Scientist: The starting design is a nanobody against a response regulator from Eisenbergiella, possibly a single domain of it.

The target sequence is: MEVVIFYDKEAEWYKQCMSEPETDCRLYFRPWEKVYENEWLEEGGPSLAAVVVNGAAGMNCCHEIRKRSRGLPVLWVSDQEGFLAESRRIPVQEFWTQPVSCRLLKRIIQCMLAEYRKSRPSG

The nanobody starts as: QVQLQESGGGLVQAGGSLRLSCATSTHTLSRYPMAWFRQAPGKEREFVAVLYNFLGLTDYANSVKNRFTISRDNAKNTVYLQMNSLKPEDTAVYYCAAHTRNGTLTKPSDFDNWGQGTQVTVSS

Backbone model:
């Protein structure tokens, strides 16, 4: 499974402390502006997208992901609680507010991936 | 606003076990991240454990990891702290806390609702 993590300057430090949550899972980090490019969707795309992006840029990133993929699970970590209502409209699967530690972010991703496996139609 | 009431504190010998309860006024307990904090005399409140409102996700202070377990019973609107292998340094007033959002919830300032506390004393 592959997880893309879109980040802004305030969240870049996650690259230094995050490790893969499981041996069959790979994390790859992209500046959030890369959400508008096609690269992250190649080869079938990721199993989960995390948007760790403050302010309206985070909201725009989540909207773009949802525009391109209706089924991709999205985790949105924002600095603003006020985006909770919008997170439900987009929708994203999980909305969390900063601060979120590296260890906590990894555990949230692990839980979301495990939930995704249970909902897969393979049986 | 959530009303919180702790119970189950008392005196216990080192190595013993105790279960604290936190009764809540809401029938929607599963919607709230819940935590336990403790405060020894002359010290600030310190984080013990948190139960997030997300797939049963929990976290613990390093000093209590593998000895304490936070859990909830939504039918009883109650949160528990199971404390095993107790040490004298676990002696404190234990507080239940609730908040309305997920995030790293490890500081007293992260929580808007508090119980009144229950005393736990661990004798050597």

How does it sit?

Colleague: The structures and outcomes here are all computational predictions, and none has been measured. Numbering runs sequentially along each chain, not by an antibody scheme.

In the binder's CDR2, Y52 rests against target W96 and L104, and F54 against target E94, W96, I108, C111 and M112, a largely hydrophobic patch spanning strand and helix. Binder D59 forms salt bridges with target R103 and R107. In CDR3, R101 pairs with target E81, N102 meets target W96, and T104 hydrogen-bonds to the backbone of target P99.

Scientist: What do L55G and L57I do together in CDR2?

Colleague: The design ranks higher and becomes the current lead, on which further changes are built. Binder L55 lies against target C111 and E115, whereas glycine only grazes C111. Isoleucine at 57 keeps leucine's contact with target R107 and adds I108 and C111, though binder D59 loses its bridge to R107. Broader hydrophobic contact with the helix may explain the gain, but neither change is isolated.

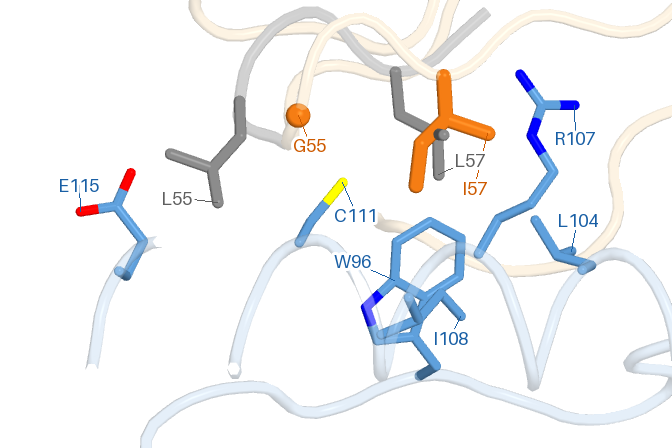
L55G and L57I, with old side chains gray, new ones orange, and target residues including R107, I108 and C111 blue. Dashes in these pictures mark polar contacts in a single prediction; a bond that most other predictions lack is treated as absent in the text.

Scientist: And G103R in CDR3?

Colleague: It ranks higher and is carried forward. The glycine only brushes target W96 and T97, while arginine reaches along Q98 and P99 and forms a salt bridge with E81. Its length and positive charge probably both help.

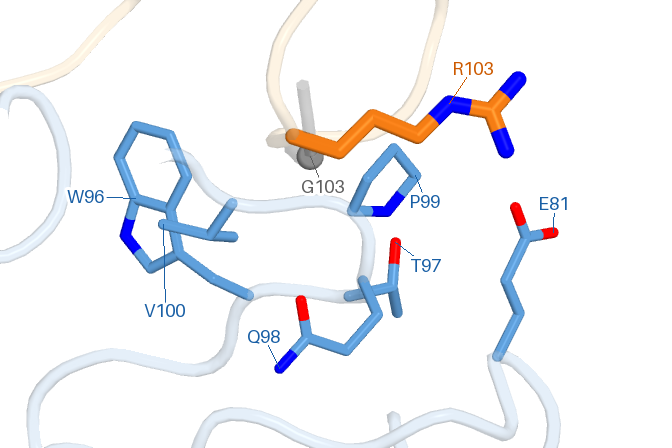
G103R beside target E81, Q98 and P99.

Scientist: What happens with F54H?

Colleague: It ranks far lower, so F54 stays. Phenylalanine fills the patch around target W96, I108 and M112, and with histidine the binder cannot be placed reliably. A smaller, more polar ring seems a poor match for that greasy surface.

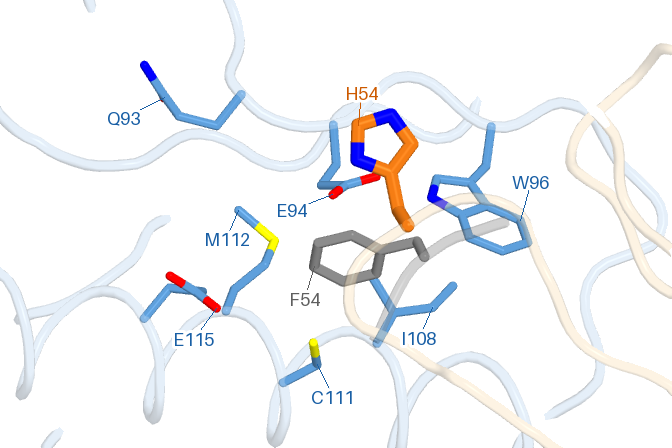
F54H among target W96, I108, C111 and M112.

Scientist: How about F54L with I57D?

Colleague: This ranks far below the current lead, and its binding arrangement is uncertain. Leucine removes the aromatic ring, while aspartate puts a charge where isoleucine meets target R107, I108 and C111. Either could disrupt the hydrophobic contact.

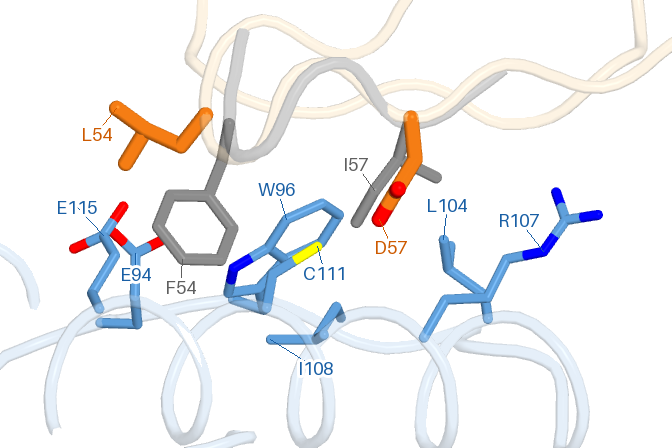
F54L and I57D laid onto the earlier design's pose, near target W96, R107 and I108.

Scientist: What does R101H do in CDR3?

Colleague: It ranks about level, and the current lead keeps arginine. Histidine still touches target E81 but trades the salt bridge for contact and a hydrogen bond with target T97. Binder R103 also loses its bridge to E81, while binder T104 regains contact with target P99. The gains and losses may cancel.

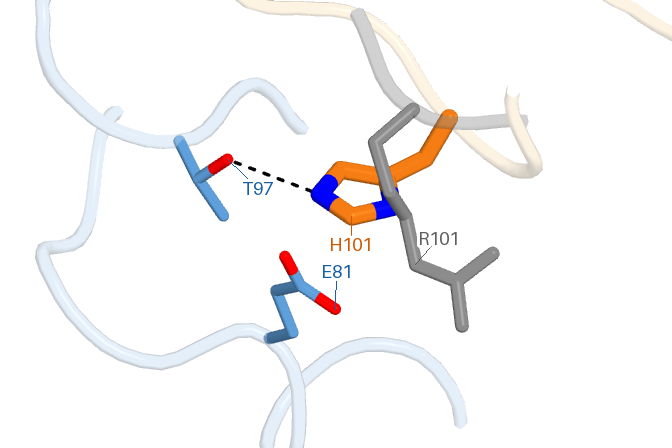
R101H beside target E81 and T97.

Scientist: And N102D, next door?

Colleague: That design ranks much lower. Binder N102 lies against target W96 and makes a backbone-to-backbone hydrogen bond with T97, but the aspartate version has no dependable placement. The side chains are similar in size, so negative charge near target W96 and E94 is the likely problem.

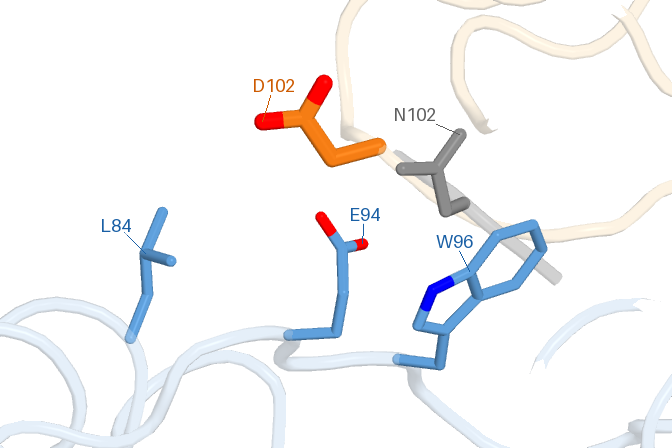
N102D laid onto the earlier design's pose, near target L84, E94 and W96.

Scientist: What comes of G55Q?

Colleague: It ranks far lower. Glycine just skims target C111, and with glutamine the binder's position is unresolved. Size alone is a doubtful explanation, since the starting design accommodates leucine. A polar side chain may suit this spot poorly, or I57 may leave less room.

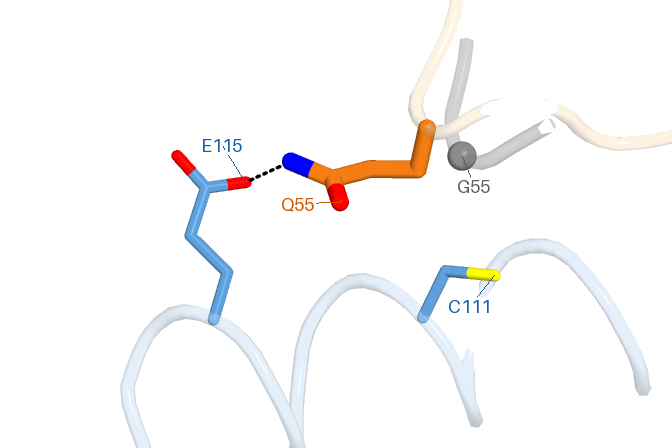
G55Q near target C111 and E115.

Scientist: What about T104Y?

Colleague: The ranking falls far below the current lead. Binder T104 hydrogen-bonds to the backbone of the target loop at P99 and S101, whereas tyrosine yields no trustworthy arrangement. Its rigid, bulky ring may not fit so close to the loop.

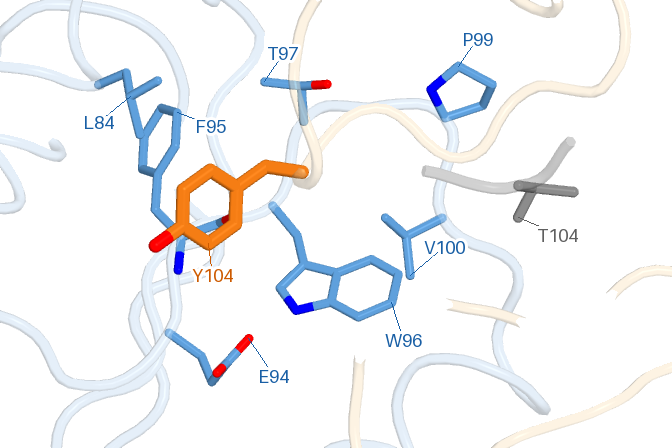
T104Y laid onto the earlier design's pose, near target W96, T97 and P99.

Scientist: And Y52V with F54T?

Colleague: Together they rank far lower, with no clear way of sitting on the target. Both aromatic rings around target W96 give way to short, branched side chains, which probably cannot cover the patch. The separate cost of Y52V is unknown.

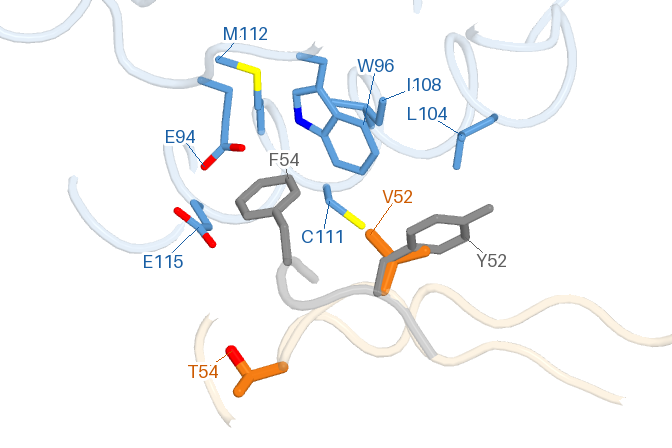
Y52V and F54T laid onto the earlier design's pose, near target W96, L104 and I108.

Scientist: How do T104E and T106L fare in CDR3?

Colleague: They rank higher, and both join the current lead. Glutamate keeps the backbone-to-backbone bond with target P99 and the bond to S101's backbone. It gives up threonine's side-chain bond to P99, but lies against target P99 and L104 and bonds to S101's side chain. Binder R103 loses its bridge to target E81. Position 106 has no lasting contact either way, so the flexible glutamate is the likelier contributor, though it is not isolated.

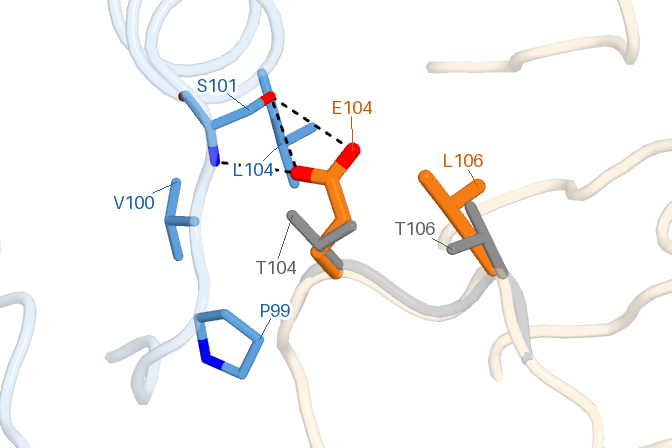
T104E and T106L with target P99, V100, S101 and L104.

Scientist: What about I57L with R101D?

Colleague: The pair ranks lower. Leucine touches the same helix residues as isoleucine, but aspartate replaces the salt bridge to target E81 with a like charge. Binder R103 regains its bridge to E81, while N102 loses a backbone hydrogen bond to target T97. Repulsion is a plausible cause, although I57L may contribute.

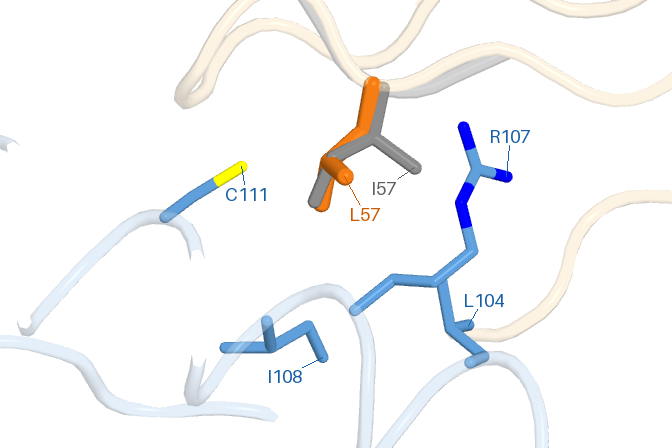
I57L beside target L104, R107, I108 and C111.

Scientist: And the binder changes D59S and R103Q?

Colleague: This design ranks lower. Serine gives up D59's salt bridge with the target's R103. The binder's own R103 only brushes the region around target E81 and T97 in the current lead, and glutamine gains a hydrogen bond to T97. That apparently does not make up for removing the charges.

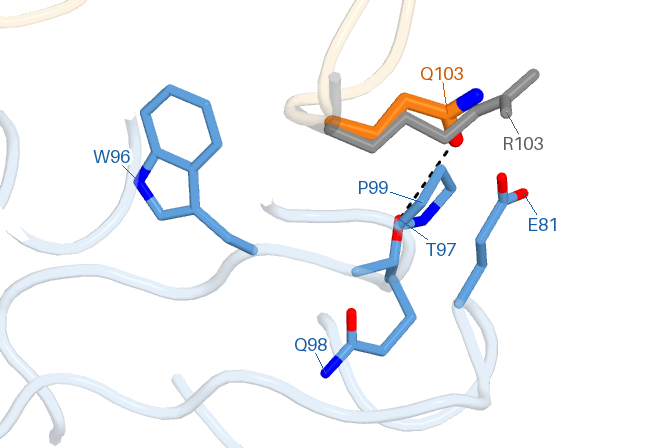
R103Q near target E81, W96 and T97.

Scientist: What do T58I and R101E give?

Colleague: A lower ranking. Binder position 58 keeps its hydrogen bond to target R107, which uses the binder's backbone. Glutamate at 101 still touches target E81, but like charges replace the salt bridge. As with R101D, this suggests an acid is unwelcome here, though both come with another change.

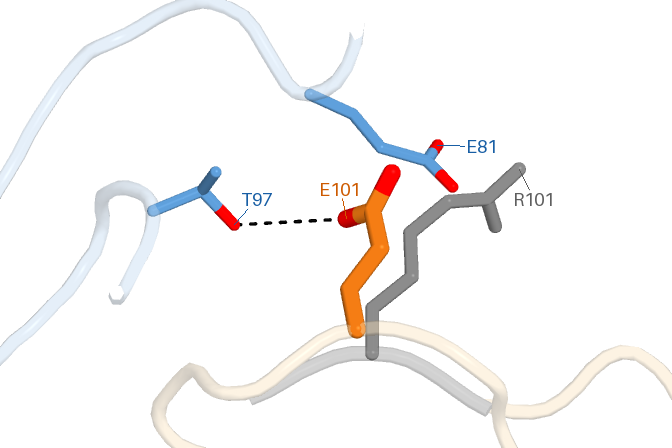
R101E beside target E81 and T97.

Scientist: What does P33N do in CDR1?

Colleague: It ranks higher and is kept. Neither residue makes steady contact with the target, and binder N102 loses a backbone hydrogen bond to target T97, so the contacts do not explain the gain.

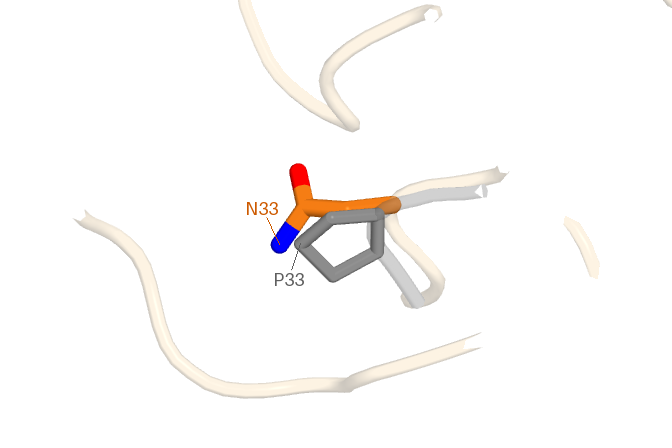
P33N, with no target residue close enough to be drawn.

Scientist: How about F54R with T58I?

Colleague: It ranks much lower. Arginine leaves phenylalanine's hydrophobic contacts behind, forming a salt bridge with target E94 and a hydrogen bond to Q93's backbone. Binder I58 loses the backbone bond to target R107, and binder I57 now meets target W96. The new polar contacts seem a poor substitute for covering the patch, though T58I may share the cost.

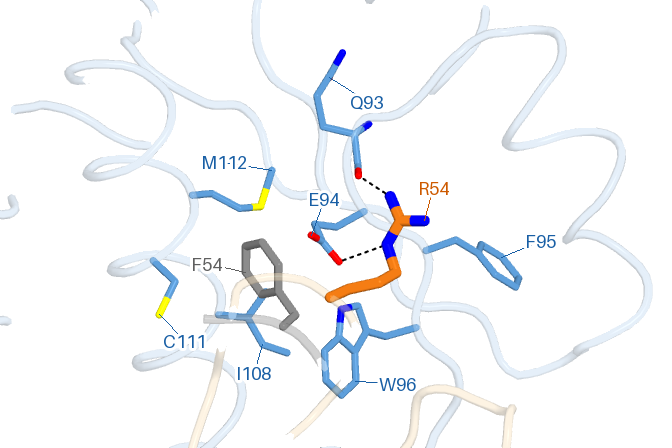
F54R among target Q93, E94, W96 and I108.

Scientist: And Y52F with R101P?

Colleague: They rank below the current lead. Phenylalanine preserves tyrosine's contacts with target W96 and L104. Binder R101 here rests against target E81 and L84, and proline keeps only E81, although binder N102 regains its bond to target T97. The lost reach, proline's constrained backbone or the missing tyrosine hydroxyl could each matter.

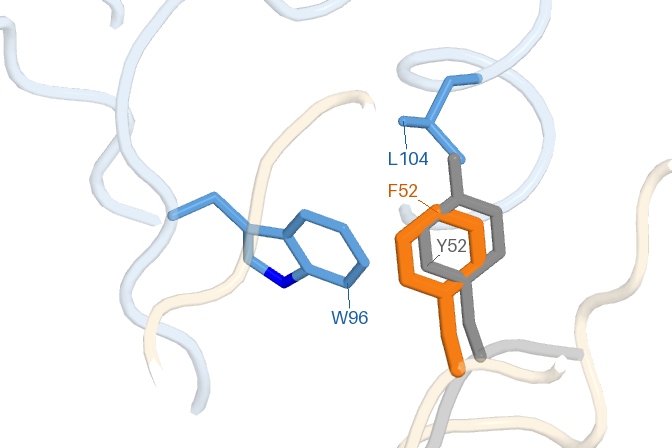
Y52F beside target W96 and L104.

Scientist: What about R31N in CDR1 with H99I in CDR3?

Colleague: This ranks higher and becomes the current lead. Neither position holds a steady target contact before or after, but binder N102 recovers its backbone hydrogen bond to target T97. An indirect effect on loop shape is possible, from either change.

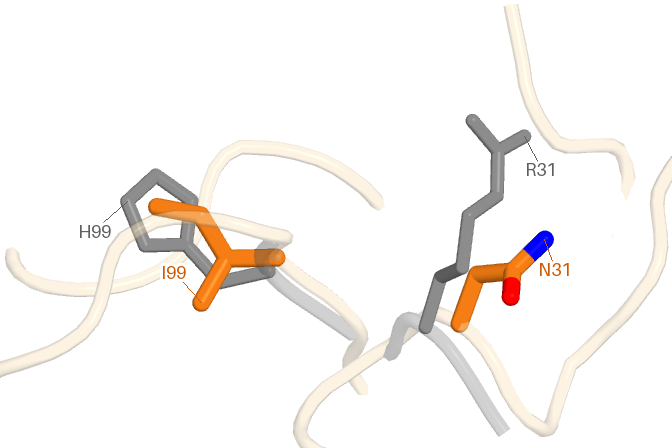
R31N and H99I, with no target residue near enough to be drawn.

Scientist: How do R103K and F111V in CDR3 fare?

Colleague: They rank far lower and are dropped. Binder R103 bridges to target E81 in the current lead, whereas lysine only grazes E81, W96 and T97. Binder position 111 has no lasting target contact either way. Binder N102 gains a bond to target F95's backbone, but Y52 loses target L104, F54 loses target W96, and E104 loses target P99. Such scattered losses suggest a shifted interface, which either change could cause.

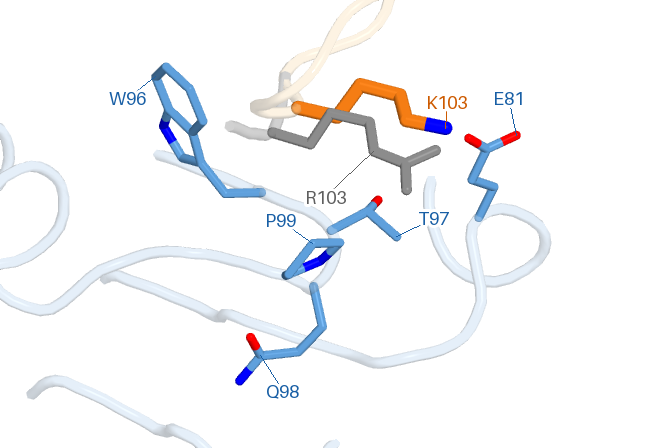
R103K near target E81, W96 and T97.

Scientist: Which design is best overall?

Colleague: The one carrying R31N, P33N, L55G, L57I, H99I, G103R, T104E and T106L. It ranks far higher than the start, and its interface is predicted with confidence.

Its sequence is: QVQLQESGGGLVQAGGSLRLSCATSTHTLSNYNMAWFRQAPGKEREFVAVLYNFGGITDYANSVKNRFTISRDNAKNTVYLQMNSLKPEDTAVYYCAAITRNRELLKPSDFDNWGQGTQVTVSS

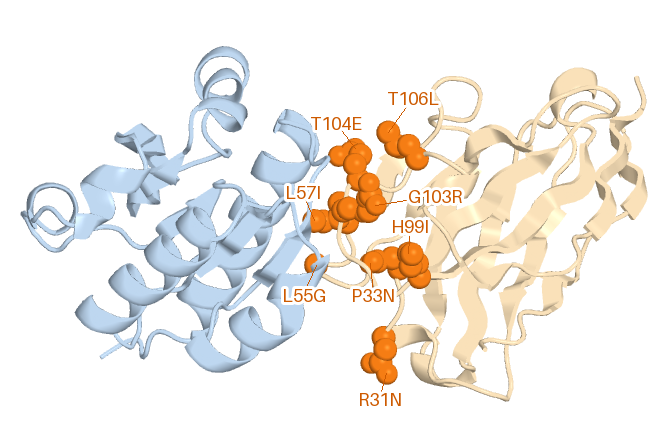
The whole final complex, with the target pale blue, the binder pale orange, and side chains that differ from the start as orange spheres.

Scientist: So what does this target want from a binder?

Colleague: The predictions favor hydrophobic cover from CDR2 over target W96, L104, I108, C111 and M112. That means phenylalanine at binder position 54 above all, supported by Y52 and I57, with glycine at 55. Alongside, binder D59 pairs with target R103, and the backbone of binder T58 bonds to target R107.

In CDR3, they favor arginines at 101 and 103 near target E81, though histidine does about as well at 101. Neutral N102 lies along the target strand, and E104 hydrogen-bonds to the target loop at P99 and S101. Positions outside the interface, such as binder 33, can also help.

They disfavor replacing F54, or putting glutamine at 55, aspartate at 102 or tyrosine at 104. Paired changes also caution against acids at 57 or 101, and against giving up the binder's D59 or R103.